# Changing a nanobody against a rhodanese domain

The target was the rhodanese domain of tRNA sulfurtransferase from Aeromonas hydrophila subsp. hydrophila.

Target sequence: SGDNEVILDIRSMDEHNEKPLLVEGREVMHIPFFKLTTAFGDLPKEKTYLLYCDRGVMSKLQALYLKEKGFANVKVYRP

Starting nanobody, numbered sequentially along the chain: DVQLQASGGGSVQAGGSLRLSCVASQNISNLDLLGWYRQVPGSQRERVALILGKVIDYAGSVEGRFTISRDNAKNSIYLQMNNLKPEDSAVYYCRAGRHRSYWGQGTQVTVSS

Folding the sequences together gives this model.
Amino acid sequence: SGDNEVILDIRSMDEHNEKPLLVEGREVMHIPFFKLTTAFGDLPKEKTYLLYCDRGVMSKLQALYLKEKGFANVKVYRP
Amino acid sequence: DVQLQASGGGSVQAGGSLRLSCVASQNISNLDLLGWYRQVPGSQRERVALILGKVIDYAGSVEGRFTISRDNAKNSIYLQMNNLKPEDSAVYYCRAGRHRSYWGQGTQVTVSS
């Protein structure tokens, strides 16, 4: 695991608190989906961000949205 | 290589405060990953607070009580720890980097009830 990939848990605060995402060897930050587009531009641009939610639907939609806004450094995390 | 020297640990009663400091051997203004981690014997090192670019995230167990900050002029990273609990007892390590990370040696925090 490299320091160039960071997992972003985009679930709600309640979901995060009920079932915390822990991934050995990977940095995980919690940024709820409704804050993501505002916060994403404040993240370092040289790293790759892997979006996580329980079902994968919201993370896929948010990744597509960010790519359409011009951010190439986003993927979906599928555990 | 960046060398990090952590200090400010010690013994304190529950409810007390401590301020940890981490001094870097070179300019930290271009570093975009800065953090504090902690470890108790027999457990893995866990994230306490992280600055990534302009975004800050805290472990849920410390949110509202701990504050991470940086002072680029002093090449320093800080962790202000308020309302300390016995569960906060651990060795605290600072971390800094951009493409690769460097770690401090650690500073012991002991909180007694």

All structures and outcomes here were computed, and none was tested experimentally.

## Step 1: D32->M and L52->W

The binder's D32, in CDR1, rested on target P44 near the like-charged E46, while L52, in CDR2, nestled among target V6, M29, L43, P44 and K47. The pair ranked far worse than the start and gave no reliable pose. Tryptophan may have overfilled that largely hydrophobic patch, though either change could have been responsible.

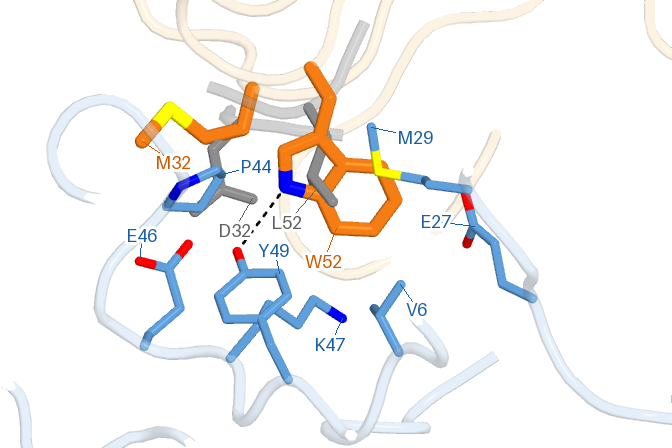
L52->W and D32->M near target V6, M29, P44 and E46, with old side chains gray, new ones orange and target residues blue. Each close-up shows one of several predicted models, with close polar atoms joined by dashes; the text counts only contacts that most of the models share.

## Step 2: L52->Y and R95->G

Tyrosine replaced the same leucine, and glycine replaced CDR3's R95, which formed salt bridges with target D3 and E27. The predicted effect was strongly negative. The binder could not be placed confidently, perhaps because of added bulk, lost charge pairing or both.

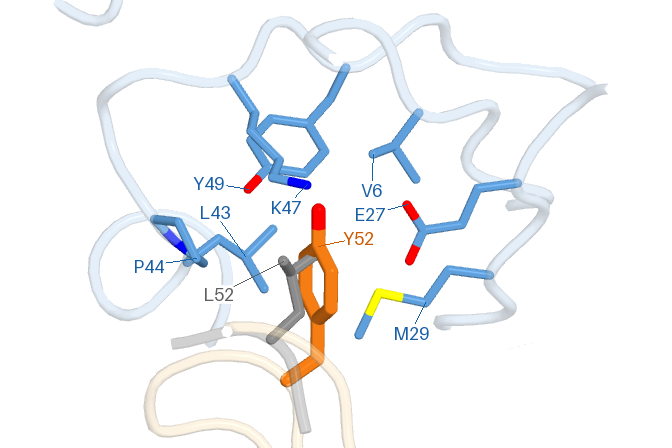
L52->Y among target V6, M29, L43, P44 and K47.

## Step 3: R95->D and H99->L

The charge of binder R95 was reversed, and H99, a CDR3 residue grazing target D3, N4 and E46, became leucine. This variant was predicted to bind far more weakly, and its pose was uncertain. An aspartate facing the target's D3 and E27 would probably be repelled.

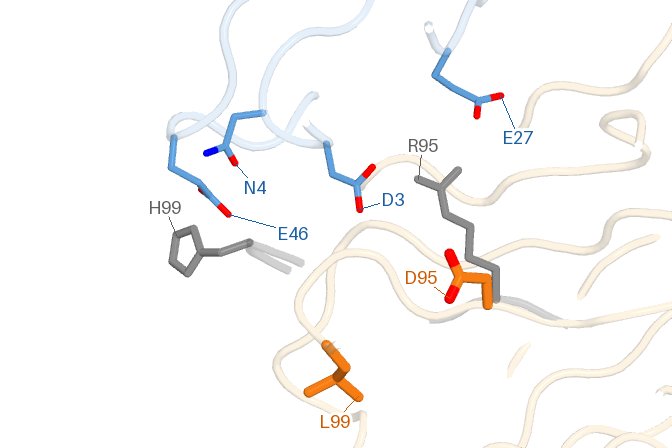
R95->D and H99->L laid onto the earlier pose, beside target D3, N4, E27 and E46.

## Step 4: D32->Y and H99->R

Binder D32, lying against target P44, became aromatic, while the peripheral H99 became arginine. Together they were expected to hurt badly. No dependable pose emerged to explain why, although tyrosine may have been too large for the site.

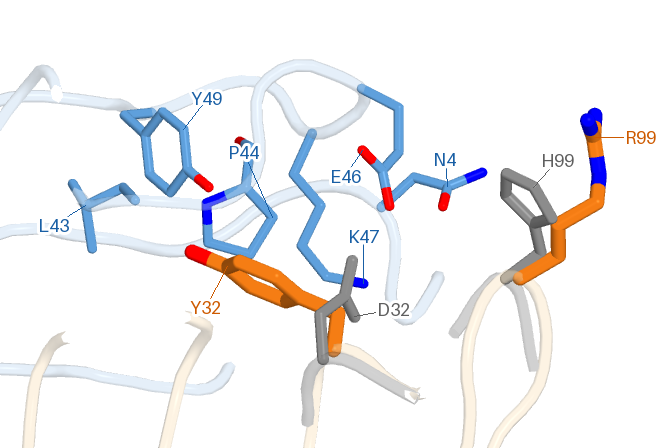
D32->Y and H99->R on the earlier pose, near target N4, P44, E46 and K47.

## Step 5: R98->L

In CDR3, R98 made a salt bridge with target E46 and a backbone hydrogen bond to target K47. Leucine ranked far worse, leaving no convincing complex. Since it retains the backbone groups but has no charge, the lost salt bridge was the likelier cause.

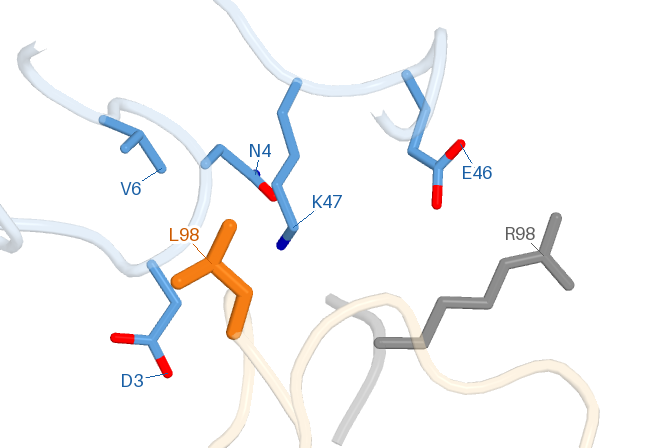
R98->L superposed on the earlier pose, by target E46 and K47.

## Step 6: G53->P

CDR2's G53 only brushed target D42 and P44. Proline had a negative predicted effect. The binder adopted a different pose, in which P53 made no consistent target contact. Proline's restricted backbone may have distorted the loop beside L52.

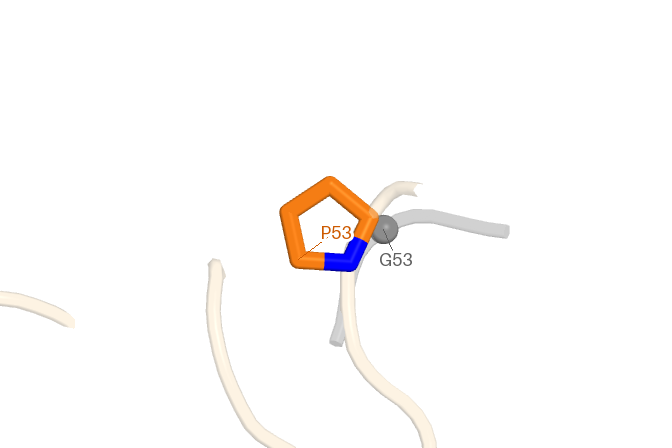
G53->P, with the old binder laid onto the new pose and no target residue near enough to draw.

## Step 7: G53->N and S101->N

Asparagine replaced both that glycine and CDR3's S101, which hydrogen-bonded to target D3 through its backbone and side chain. Predicted binding was much weaker, with no trustworthy pose. CDR2 may need glycine's small size or flexibility, but the two changes were not separated.

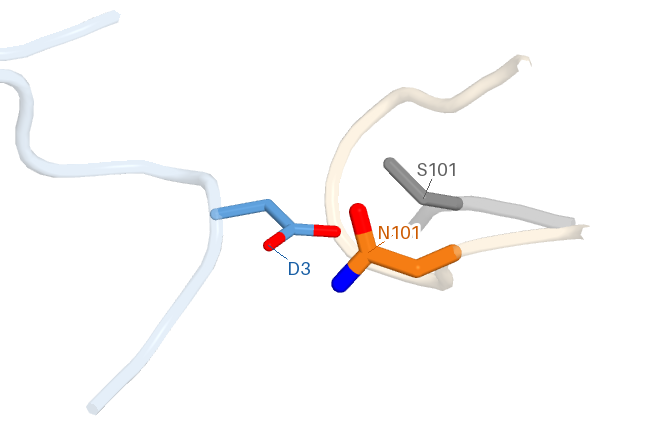
S101->N on the earlier pose, next to target D3.

## Step 8: R95->F

Phenylalanine replaced the binder arginine that bridged target D3 and E27. The design ranked worse. The ring lay against E27 but could form neither salt bridge, and binder R98 also lost its bridge to target E46. Gains elsewhere, including a hydrogen bond from framework R47 to target H16, apparently did not compensate.

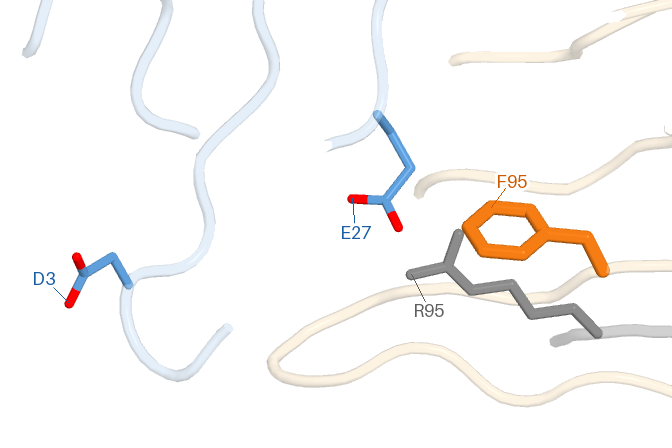
R95->F beside target D3 and E27.

## Step 9: R95->Y

The same bridging arginine became tyrosine, a ring with a hydroxyl group. This was also expected to hurt. Y95 leaned on target E27, and the bridge from binder R98 to target E46 again disappeared. Both aromatic results suggested that this acidic spot favored positive charge over packing.

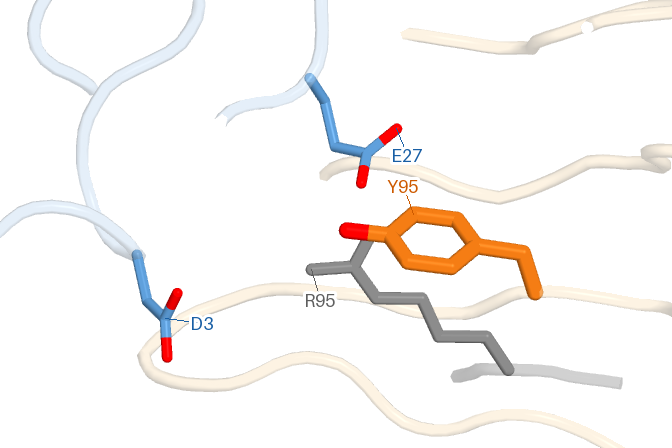
R95->Y beside target D3 and E27.

## Step 10: L33->D and H99->R

The starting nanobody was still the best design so far. Its CDR1 residue L33 scarcely reached target K47, and H99 made only glancing contacts. The double change ranked better and was carried forward.

D33 packed against target K47 and formed a salt bridge with it, while R99 merely grazed target N4. Target D3 lost its bridge to binder R95 and its bond to the S101 backbone. The new charge pair plausibly explained the gain, though neither change was tried alone.

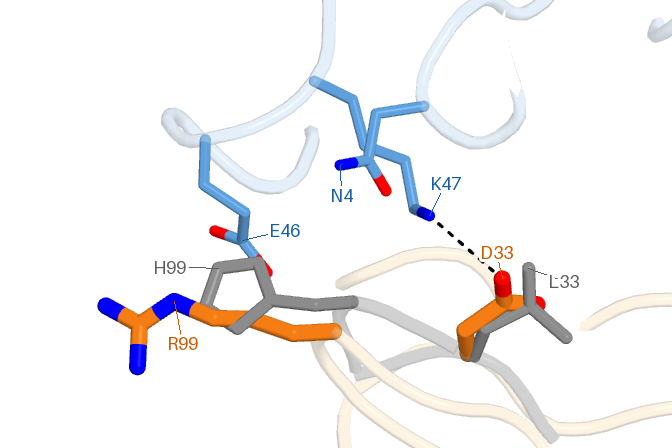
L33->D and H99->R near target N4, E46 and K47.

## Step 11: D33->R

The binder's new aspartate, paired with target K47, was swapped for the opposite charge. This variant was predicted to bind more tightly and became the best design so far.

Despite lying near the positive K47, R33 formed a salt bridge with target E27, packed against it and hydrogen-bonded to the backbone of target D3. Binder D32 took over the bridge to K47, and R95 and S101 recovered their lost bonds to D3. With target partners of both signs nearby, either charge could apparently serve at position 33, but arginine's reach seemed to support a fuller network.

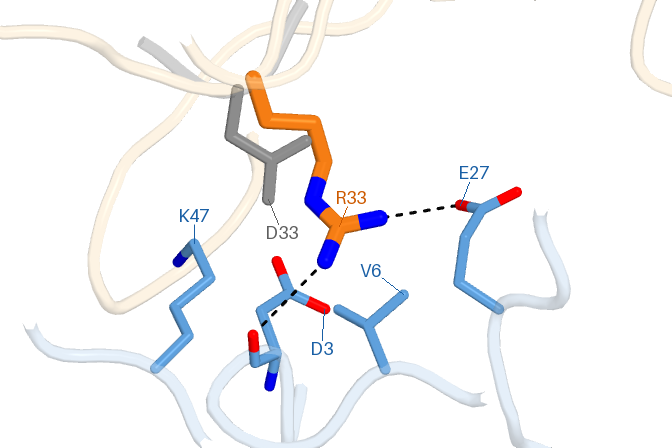
D33->R among target D3, V6, E27 and K47.

## Step 12: R99->Y and S101->R

Binder R99 skimmed target D3 and N4, while S101 hydrogen-bonded to D3. Replacing both had a large negative predicted effect. Y99 settled against target G25, but R101 found no stable partner. Binder R95 lost its bridge to D3, and R98 its bonds to target E46 and K47, suggesting that CDR3 had been displaced.

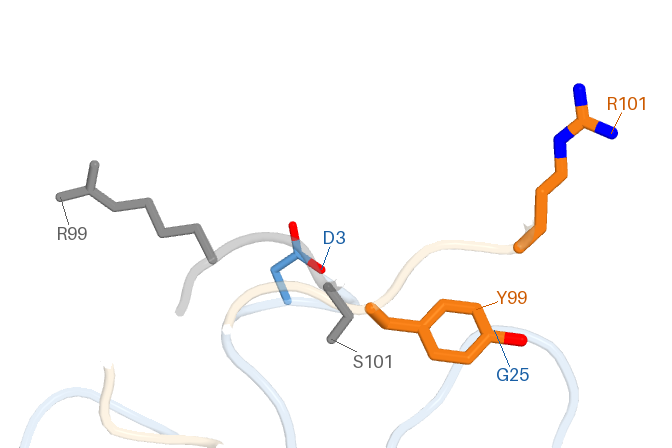
R99->Y and S101->R near target D3 and G25, with the old binder laid onto the new pose.

## Step 13: L52->V

Binder L52, seated on the patch around target V6, M29 and L43, was shortened to valine. The result ranked far worse and had no reliable pose. Valine probably could not reach across the patch. Alongside the earlier aromatic variants, this hinted that shape mattered as well as hydrophobicity.

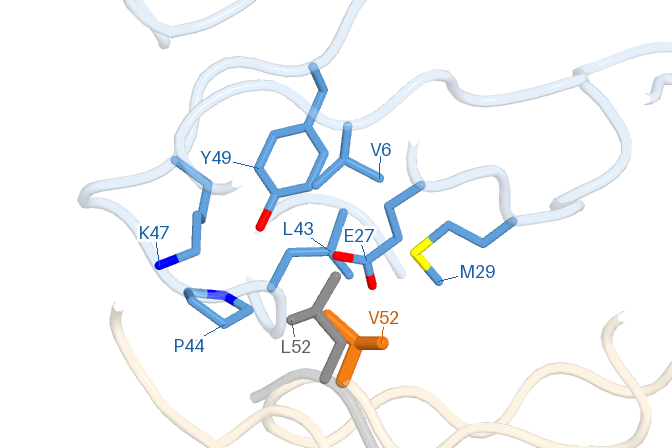
L52->V among target V6, M29, L43, P44 and K47.

## Step 14: D57->Y and S101->N

CDR2's D57 hydrogen-bonded to the backbone of target H30, and binder S101 to target D3. These changes were expected to hurt greatly, and the binder's placement became uncertain. Tyrosine may have been unable to reproduce the compact aspartate's bond, though its effect was not isolated.

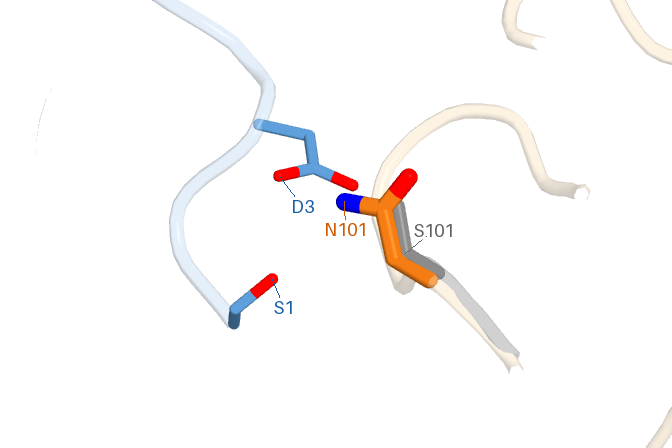
S101->N on the earlier pose, beside target S1 and D3.

## Step 15: L52->Y and R98->V

This step altered both the binder's leucine on the hydrophobic patch and its arginine paired with target E46. The variant was predicted to bind far more weakly, without a well-defined complex. Crowding and a lost salt bridge were both plausible causes, given the earlier results at these positions.

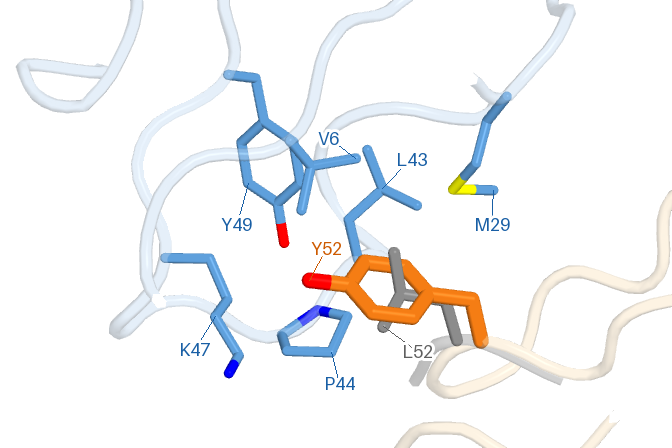
L52->Y against target V6, M29, L43 and P44.

## Step 16: D32->S and G53->F

Binder D32 now bridged to target K47 as well as resting on P44, while G53 lightly touched target D42 and P44. The pair ranked far worse, and no credible pose remained. Serine would forfeit the salt bridge, and phenylalanine might crowd or strain CDR2.

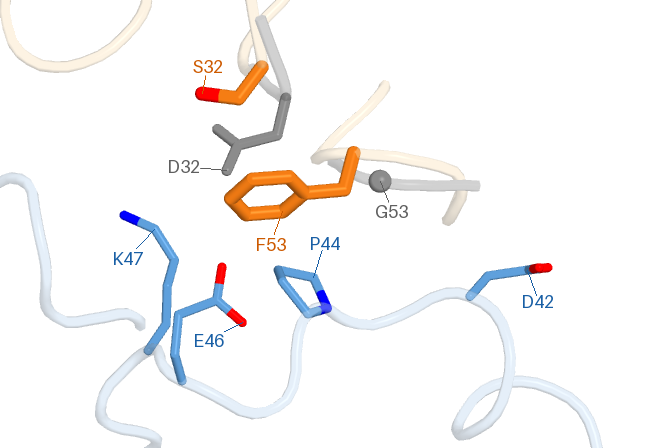
D32->S and G53->F near target D42, P44, E46 and K47.

## Step 17: K54->R and S101->N

CDR2's K54 lay against target D42, their backbones hydrogen-bonded, and binder S101 still held target D3. The predicted effect was positive, and both changes were kept.

R54 preserved the lysine's contacts, whereas N101 hardly reached D3. Packing against target E27 passed from binder R33 to framework Y37. These contacts did not readily explain the gain. Still, asparagine's acceptance here suggested that its partner changes may have caused the losses in steps 7 and 14.

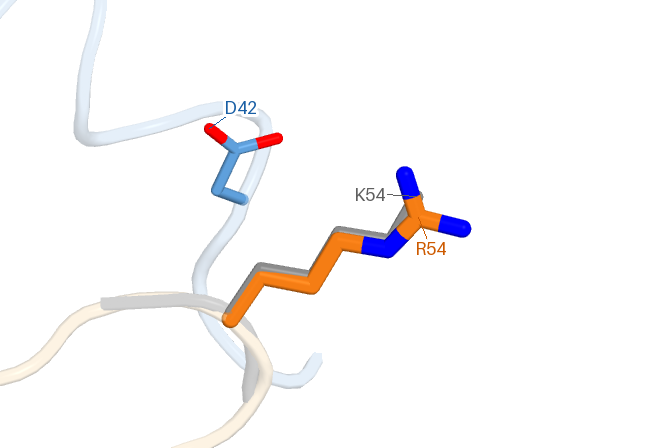
K54->R beside target D42.

## The final design and what the predictions favored

The best design overall came from step 17. It carried L33->R, K54->R, H99->R and S101->N, ranked far better than the start and had a confidently predicted interface.

Final sequence: DVQLQASGGGSVQAGGSLRLSCVASQNISNLDRLGWYRQVPGSQRERVALILGRVIDYAGSVEGRFTISRDNAKNSIYLQMNNLKPEDSAVYYCRAGRRRNYWGQGTQVTVSS

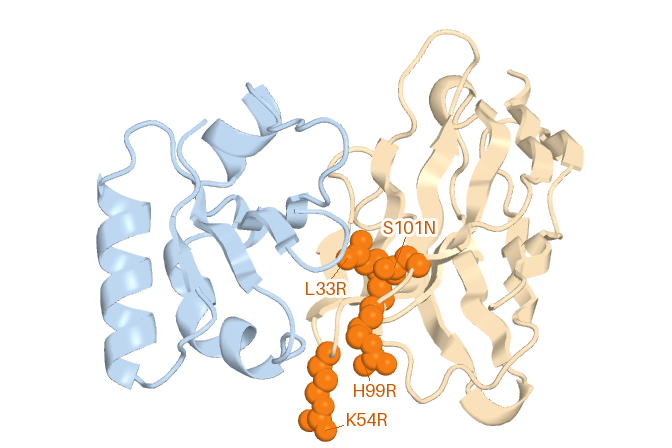
The final complex, with the target pale blue, the binder pale orange and side chains that differ from the start as orange spheres.

The predictions favored a closely fitted hydrophobic contact bordered by charge pairs. Leucine at binder position 52 suited the target patch around V6, M29 and L43. Binder L50 and V55 also packed there, and Y37 and R47 supplied hydrogen bonds, though these four were never varied.

Around that patch, the favored arrangement had binder arginines at 33 and 95 engaging target D3 and E27, another at 98 facing target E46, and aspartate at 32 pairing with target K47. In CDR2 it kept glycine at 53, a backbone bond from 54 to target D42, and aspartate at 57 for the backbone of target H30. The predictions argued against shortening L52, placing proline at 53 or removing the positive charge at 95 or 98. Less certainly, because the evidence came from paired changes, they also disfavored aromatic side chains at 32, 52, 53 and 57.